The target is a MaoC family dehydratase N-terminal domain-containing protein from Bdellovibrionota.

Target sequence: MTEISSANLIPFKVAGTVTLEWLKEFARVSGDYNPIHQDEAVAKSMGLPGVIAHGMLTASLLHSRALEAIADYRNLRGFSIGGSQTRFRAMTFLGDEISIGGQWQVMGANELKLDLQARKQSGETTVTASFRLVRPAAV

Starting binder sequence: MREYLLAVFASLFRGMDPANRARVRERVRRAAESSSIDVDLRVIPVTGDEVKLRLTFPDGGELEVTMSARAFRQVLDSAREFLR

Here is the predicted structure of the unmutated complex.
């Protein structure tokens, strides 16, 4: 039997759609009230097509998806996040739908690498994150 | 460009002291003429109440800053209200 390997995939899952309500709530929690995240006229005066989501909002969604994967996938269970690197490559705009997925790979007996990407409905990758997953050595 | 680059990190400013915020603003100013919008944020593990971040800007420049580990965690945990 030939088994198609998807054992290390983290399926793309919709994290949400960018709304002004959610941007206002992230602003409240983070303290980031930059008007390019709230005011279309200001965003356009800055040369943007419209209101953009906070880059750190998307990073927060990637982090949340990583924690969900650790809880949900047997191969990841028991690991914790020991480090991360986030790359901001493109803007996400008001009204965009953000989906998050990716893959993991074994780096050692007690270390995994979890690579996640945020994509909008067009398929464009906007933010990526790599998480170093670690666990204590077995006794 | 400057406004976009600044906005990538502005959500972290509450957890930074004024000197670190000023360093980020100055580095953004220097990178603002780049045609790229690519930015990188790496967490460098530090024990205690602070986290060290390595920021890489579109012109290839790097800046290391510290911030409150608690404030950093609060930003990263913020989005759980957007998940179902």
């Amino acid at each position: 039997m030939t088994e198609i390997s998807s054992a290390n995939l983290i399926p793309f899952k919709v994290a949400g759609t960018v709304t002004l309500e959610w941007l206002k709530e992230f602003a409240r929690v983070s303290g980031d009230y930059n008007p390019i995240h709230q005011d279309e006229a200001v965003a356009k005066s800055m040369g943007l097509p419209g209101v953009i989501a906070h880059g750190m909002l998307t990073a927060s969604l990637l982090h949340s998806r990583a924690l969900e994967a650790i809880a949900d996938y047997r191969n990841l269970r028991g690991f914790s996040i020991g480090g991360s690197q986030t790359r901001f490559r493109a803007m996400t705009f008001l009204g965009d739908e953000i989906s998050i997925g990716g893959q993991w790979q074994v780096m050692g007996a007690n270390e995994l690498k979890l690579d996640l990407q945020a994509r909008k409905q067009s398929g464009e990758t906007t933010v990526t994150a790599s998480f170093r997953l670690v666990r204590p050595a077995a006794v | 460009m400057r406004e976009y680059l600044l906005a990538v990190f502005a959500s972290l400013f509450r957890g930074m002291d004024p000197a670190n915020r000023a360093r980020v603003r100055e580095r953004v100013r220097r990178a603002a003429e780049s045609s790229s919008i690519d930015v990188d944020l790496r967490v460098i593990p530090v024990t205690g109440d602070e986290v060290k971040l390595r920021l890489t800007f579109p012109d290839g420049g790097e800046l290391e800053v510290t911030m409150s580990a608690r404030a950093f965690r609060q930003v990263l945990d913020s989005a759980r209200e957007f998940l179902r």

Every structure and every conclusion about binding here comes from computational prediction, not measurement.

## Mutant 1: A10G

We begin in the binder's first helix, where A10 grazes the target's D32. Replacing it with glycine is predicted to be advantageous, and A10G is carried forward.

Glycine also only grazes D32, but contacts shift elsewhere. Binder A7 gains a backbone hydrogen bond with target G55, and binder V39 gains one to target R89. Binder D40 leaves target Q85 and forms a salt bridge with R89. Removing the methyl group may let the helix settle more snugly.

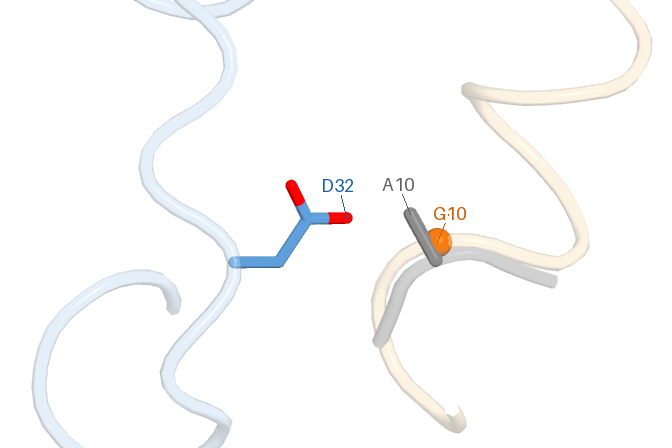
A10G beside target D32, with the old side chain gray, the new one orange and target residues blue. Each close-up shows one of several predicted models, with close polar atoms joined by dashes; the description keeps to bonds found in a majority of the models.

## Mutant 2: A7P, L41V, E81L

Binder A7 rests against target I52 and bonds to G55. L41, in the binder's first strand, touches target M56 and pairs its backbone with T86, while E81, in the third helix, skims target R28 and V29.

Predicted affinity falls sharply, and no reliable complex emerges. Proline lacks an amide hydrogen and distorts helices, so A7P is a plausible cause, though it is not tested alone.

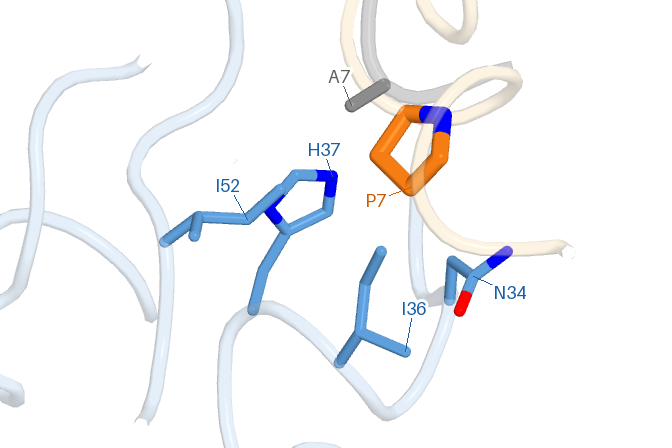
A7P with target N34, I36, H37 and I52.

## Mutant 3: R14A, I37P, D40S

The binder's R14 hydrogen-bonds to the backbone of target V29 and lies against S30 and G31. Its loop residue I37 and strand residue D40 both meet target R89.

This mutant is expected to be a weaker binder. Alanine only brushes S30, proline only brushes target F88, and serine keeps a contact with target R87 but loses the salt bridge. Binder D38 and V39 also let go of R89. The lost polar contacts could together explain the decline.

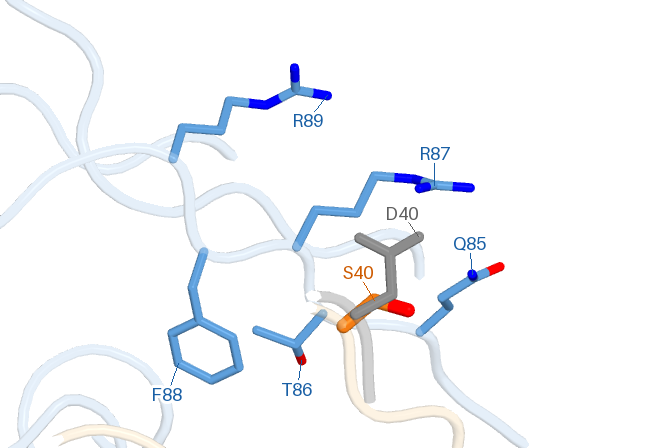
D40S with target residues Q85 through R89.

## Mutant 4: V39F, D40Q, S78I

Binder V39 lies against target F88 and pairs with its backbone, next to D40's salt bridge with R89. In the binder's third helix, S78 touches target F26 and V29 and hydrogen-bonds to S60.

The combination is predicted to be severely damaging, leaving the binder without a dependable placement. Crowding at 39 or 78 and the loss of charge at 40 are all possible causes.

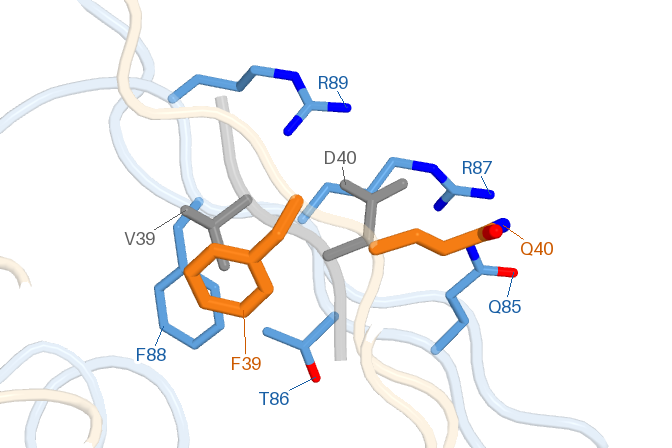
V39F and D40Q, laid onto the earlier design's pose, with target Q85 through R89.

## Mutant 5: G10H

We return to binder position 10, where glycine lightly touches target D32. Histidine here is predicted to weaken binding.

It does contact D32 and hydrogen-bond to it, but the binder's A7 bond to G55 and V39 bond to R89 disappear. Both arrived with glycine, which suggests that a side chain here shifts the binder at a cost the new bond cannot repay.

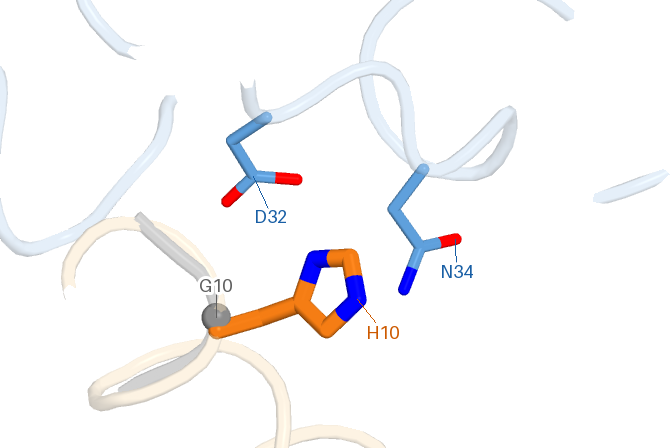
G10H with target D32 and N34.

## Mutant 6: V8A, Q74R, F82I

Binder V8 sits against target F88, Q74 grazes target V29, and F82 covers target W22, E25 and F26. With all three replaced, predicted affinity drops steeply.

The new residues keep the same partners, so their contacts do not explain the drop. Smaller side chains at 8 and 82 may bury less hydrophobic surface, and binder R14 also loses its bond to V29.

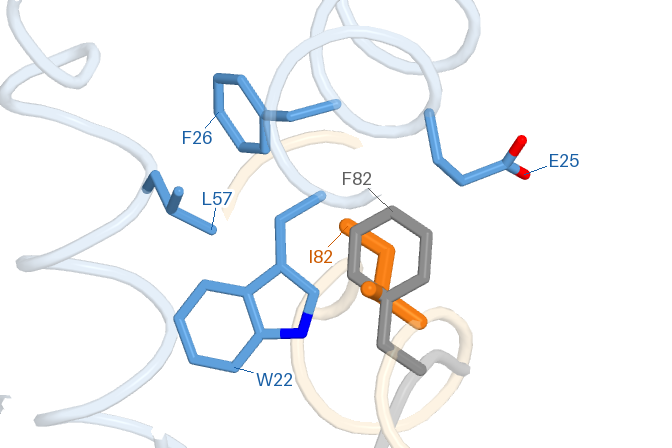
F82I with target W22, E25, F26 and L57.

## Mutant 7: S11A

In the binder's first helix, S11 nestles among target F26, D32 and M56, bonding to D32 through both side chain and backbone. Alanine is predicted to be neutral and is not kept.

It retains the backbone bond and the contacts with F26 and M56. The hydroxyl therefore seems dispensable, perhaps because water can satisfy D32 about as well.

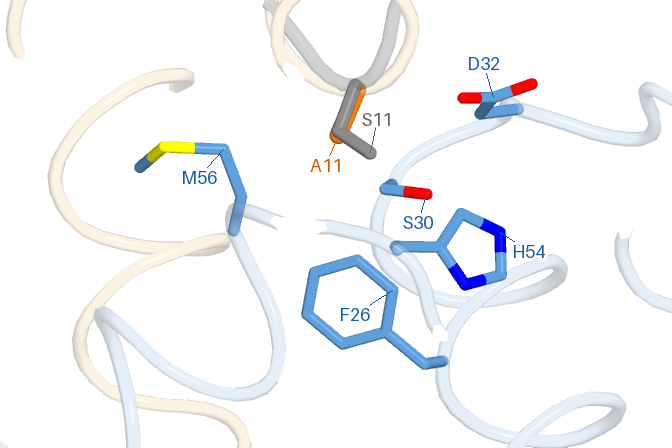
S11A with target F26, S30, D32, H54 and M56.

## Mutant 8: D40E, L41S, F72M

Binder D40 pairs with target R89, L41 rests on target M56, and F72, in the third helix, just reaches M56 too.

The result is expected to be a far weaker binder, with no trustworthy pose. Glutamate preserves the charge, so suspicion falls more on the hydrophobic bulk lost at 41 or on altered packing around 72.

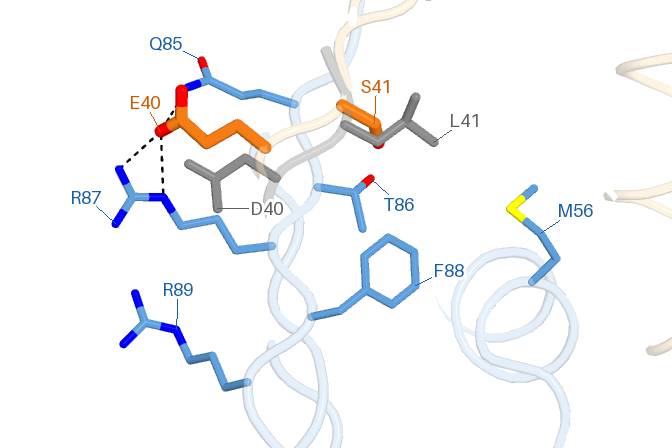
L41S and D40E with target M56 and Q85 through R89.

## Mutant 9: Y4F, L41K, S78T

Binder Y4, early in the first helix, leans on target M91. L41 meets target M56 and T86, and S78 bonds to target S60. These substitutions are predicted to be strongly deleterious.

Phenylalanine reaches target F88 and A90 as well as M91, but threonine loses the S60 bond. Lysine loses both M56 and the backbone pairing with T86. A charge probably suits this hydrophobic spot poorly and may loosen the strand, although its effect is not isolated.

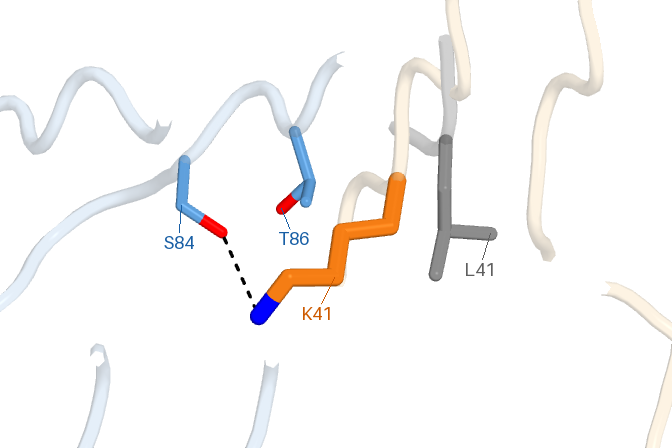
L41K with target S84 and T86, with the old binder laid onto the new pose.

## Mutant 10: Y4D, D38E, R80K

Here Y4 changes together with binder D38, a loop residue salt-bridged to target R89, and R80, which skims target S64 and L67.

Predicted affinity falls a long way, and the complex cannot be modelled with confidence. Two substitutions are conservative, whereas Y4D puts a charge where a ring met M91, making it the likeliest suspect.

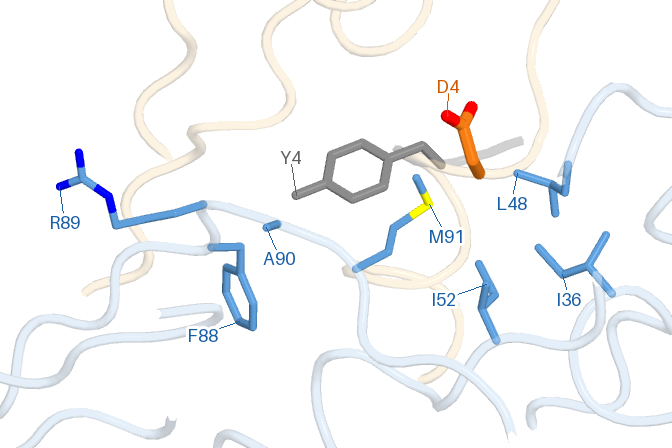
Y4D with target I36, L48, I52 and F88 through M91.

## Mutant 11: Y4N, D38L, Q74F

Again the binder's Y4, on target M91, and D38, on target R89, are replaced, now along with Q74 at the edge of target V29.

This is predicted to weaken binding greatly, and no convincing pose is found. Asparagine offers little hydrophobic surface and leucine cannot form a salt bridge, so either loss may contribute.

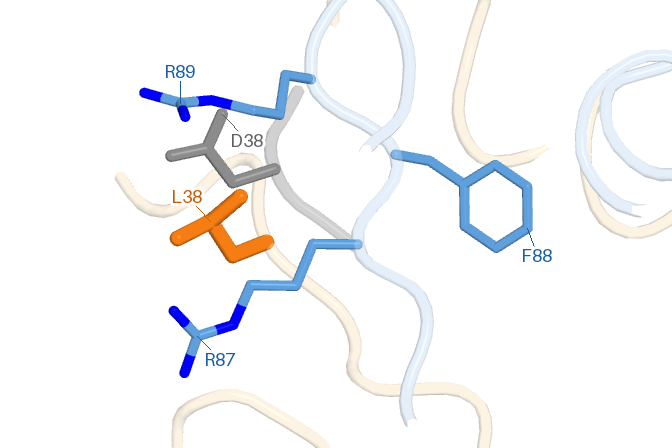
D38L with target R87, F88 and R89.

## Mutant 12: V8L, L76M, A79V

Binder V8 touches target F88. Along the third helix, L76 touches target H63, and A79 touches target S60 and L61. The set is predicted to be tolerated, with no clear gain, and is left behind.

Leucine adds target G55, methionine adds target A59, and valine keeps the same partners. However, the binder's A7 bond to G55 and D38 salt bridge are lost, which may offset the extra packing.

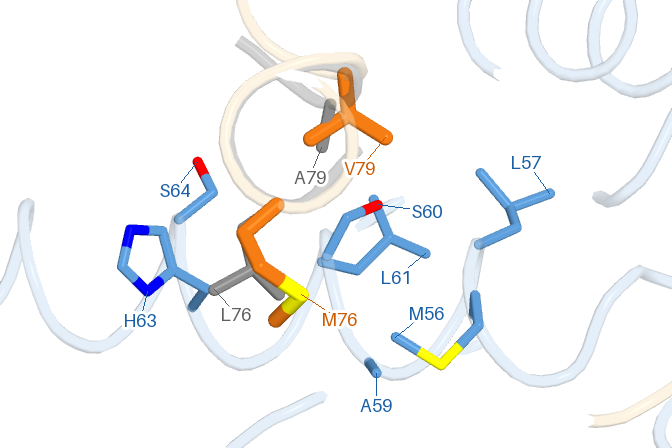
L76M and A79V with target M56, L57, A59, S60, L61, H63 and S64.

## Mutant 13: S78L

Binder S78 lies against target F26 and V29, with its hydrogen bond to S60. Leucine alone is predicted to be deleterious.

It keeps the F26 and V29 contacts but cannot bond to S60. The site may also be too tight for a large side chain, which would fit the poor predictions for mutants carrying isoleucine or threonine here.

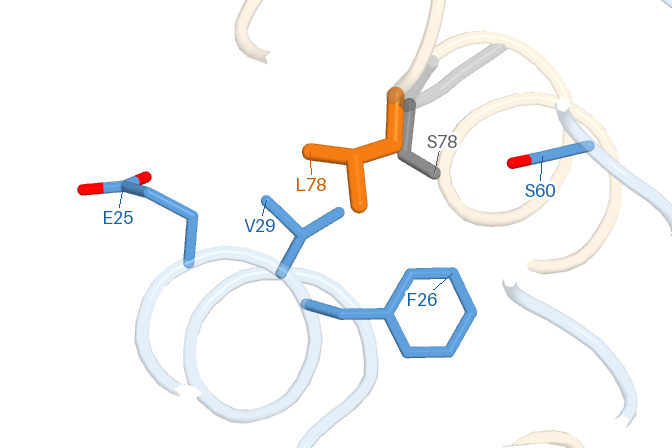
S78L with target E25, F26, V29 and S60.

## Mutant 14: I37P, L76I, S78A

Binder I37 lies on target R89, L76 on target H63, and S78 between target F26, V29 and S60. Predicted affinity rises. This becomes the best design so far, and all three substitutions join A10G.

Proline stays on R89 and may stiffen the loop. Isoleucine adds target A59, alanine rests on F26, and binder R80 now settles against target S64 and L67. No single substitution can take the credit, but the S60 bond is evidently not essential. That points to bulk as leucine's problem at 78.

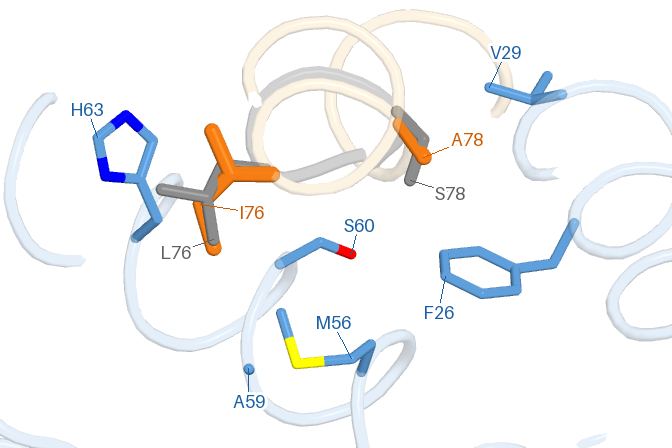
L76I and S78A with target F26, V29, M56, A59, S60 and H63.

## Mutant 15: R14A, V39A, L41V

Binder R14 now bonds to the backbones of target V29 and S30, while V39 and L41 rest on target F88 and M56.

Shortening all three is predicted to be highly damaging, and no reliable pose remains. The binder may be losing a polar anchor and hydrophobic support for its strand at once.

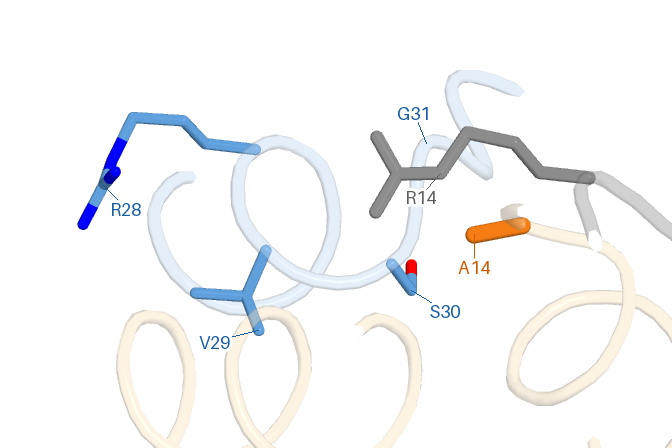
R14A, laid onto the earlier design's pose, with target R28 through G31.

## Mutant 16: R14I, L41D, F82L

These substitutions affect binder R14, at target V29 and S30, L41, at target M56, and F82, now resting on target E25.

We expect a much weaker binder, and its placement is uncertain. Isoleucine cannot replace arginine's hydrogen bonds, and aspartate would bring a charge into a hydrophobic site. Either could be responsible.

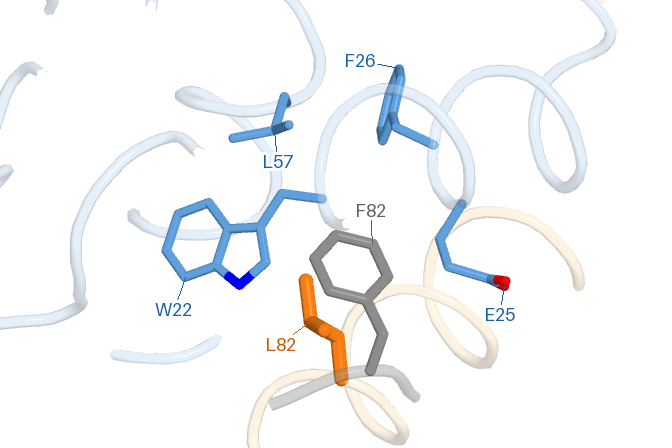
F82L, laid onto the earlier design's pose, with target W22, E25, F26 and L57.

## Mutant 17: L41V

Now binder L41, which touches target M56 and pairs with T86, changes alone. Predicted affinity is about unchanged, and leucine stays.

Valine keeps the backbone pairing and trades M56 for target F88, as might suit a hydrophobic residue that favors strands. Mutants 2 and 15 therefore probably suffer from their other substitutions, or from the combination.

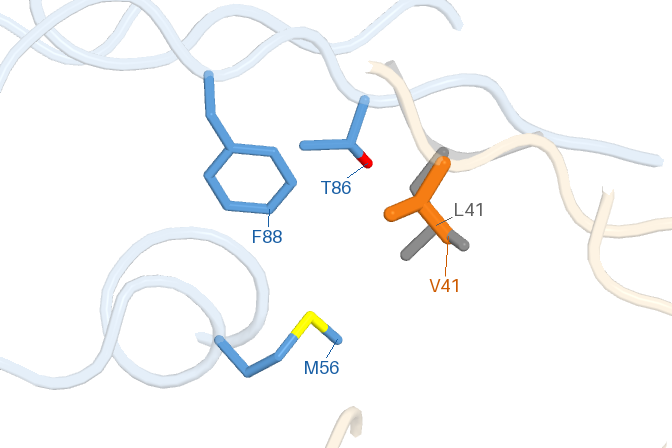
L41V with target M56, T86 and F88.

## Mutant 18: L83F

Binder L83, just beyond the third helix, touches target W22. Phenylalanine is predicted to be tolerated without improvement, and is not adopted.

The ring keeps W22 and also reaches target E25, F26 and L57. The contacts do not explain why this wider reach brings no predicted gain.

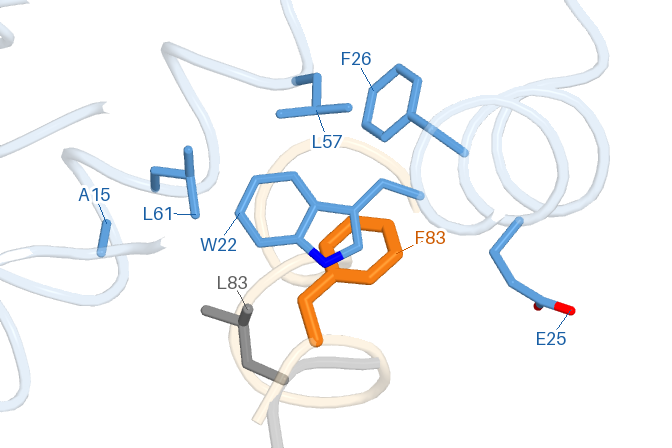
L83F with target A15, W22, E25, F26, L57 and L61.

## The final design and what the target wants

The best design overall is mutant 14, which carries A10G, I37P, L76I and S78A and is expected to be a stronger binder than the starting design.

Final binder sequence: MREYLLAVFGSLFRGMDPANRARVRERVRRAAESSSPDVDLRVIPVTGDEVKLRLTFPDGGELEVTMSARAFRQVIDAAREFLR

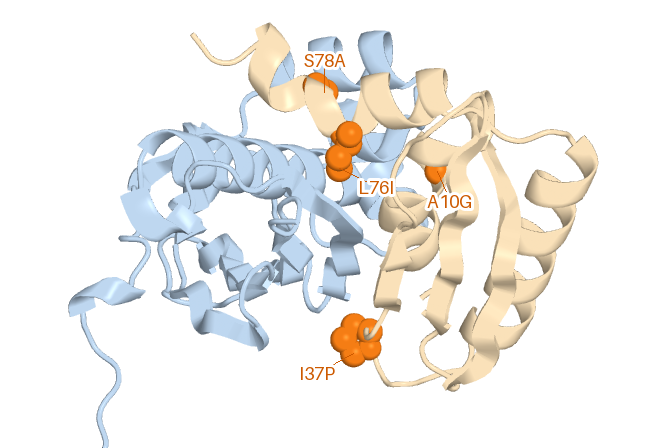
The final complex, with the target pale blue, the binder pale orange and the side chains that differ from the start as orange spheres.

The predictions favor a binder strand whose backbone, at 39, 41 and 43, pairs with target F88, T86 and S84. They favor hydrophobic side chains at 39 and 41, with leucine or valine serving at 41, and acidic residues at 38 and 40 facing target R89.

In the first helix, they favor glycine at 10, a small residue at 11 and hydrophobic contacts from 4, 8 and 12 to target M91, F88 and M56. Arginine at 14 reaches the backbone of target V29 and S30. In the third helix, they favor hydrophobic residues at 75, 76 and 79 against the surface from target M56 to H63, a small residue at 78 beside F26, and keeping phenylalanine at 82.

The clearest things to avoid are large side chains at 10 and 78, each predicted to weaken binding on its own. Polar or charged residues at 4 and 41, proline at 7 and removal of R14 also look unfavorable, though they appear only in combinations. Extra contacts alone do not reliably raise predicted affinity, and this target seems to favor small residues where the binder's helices come close.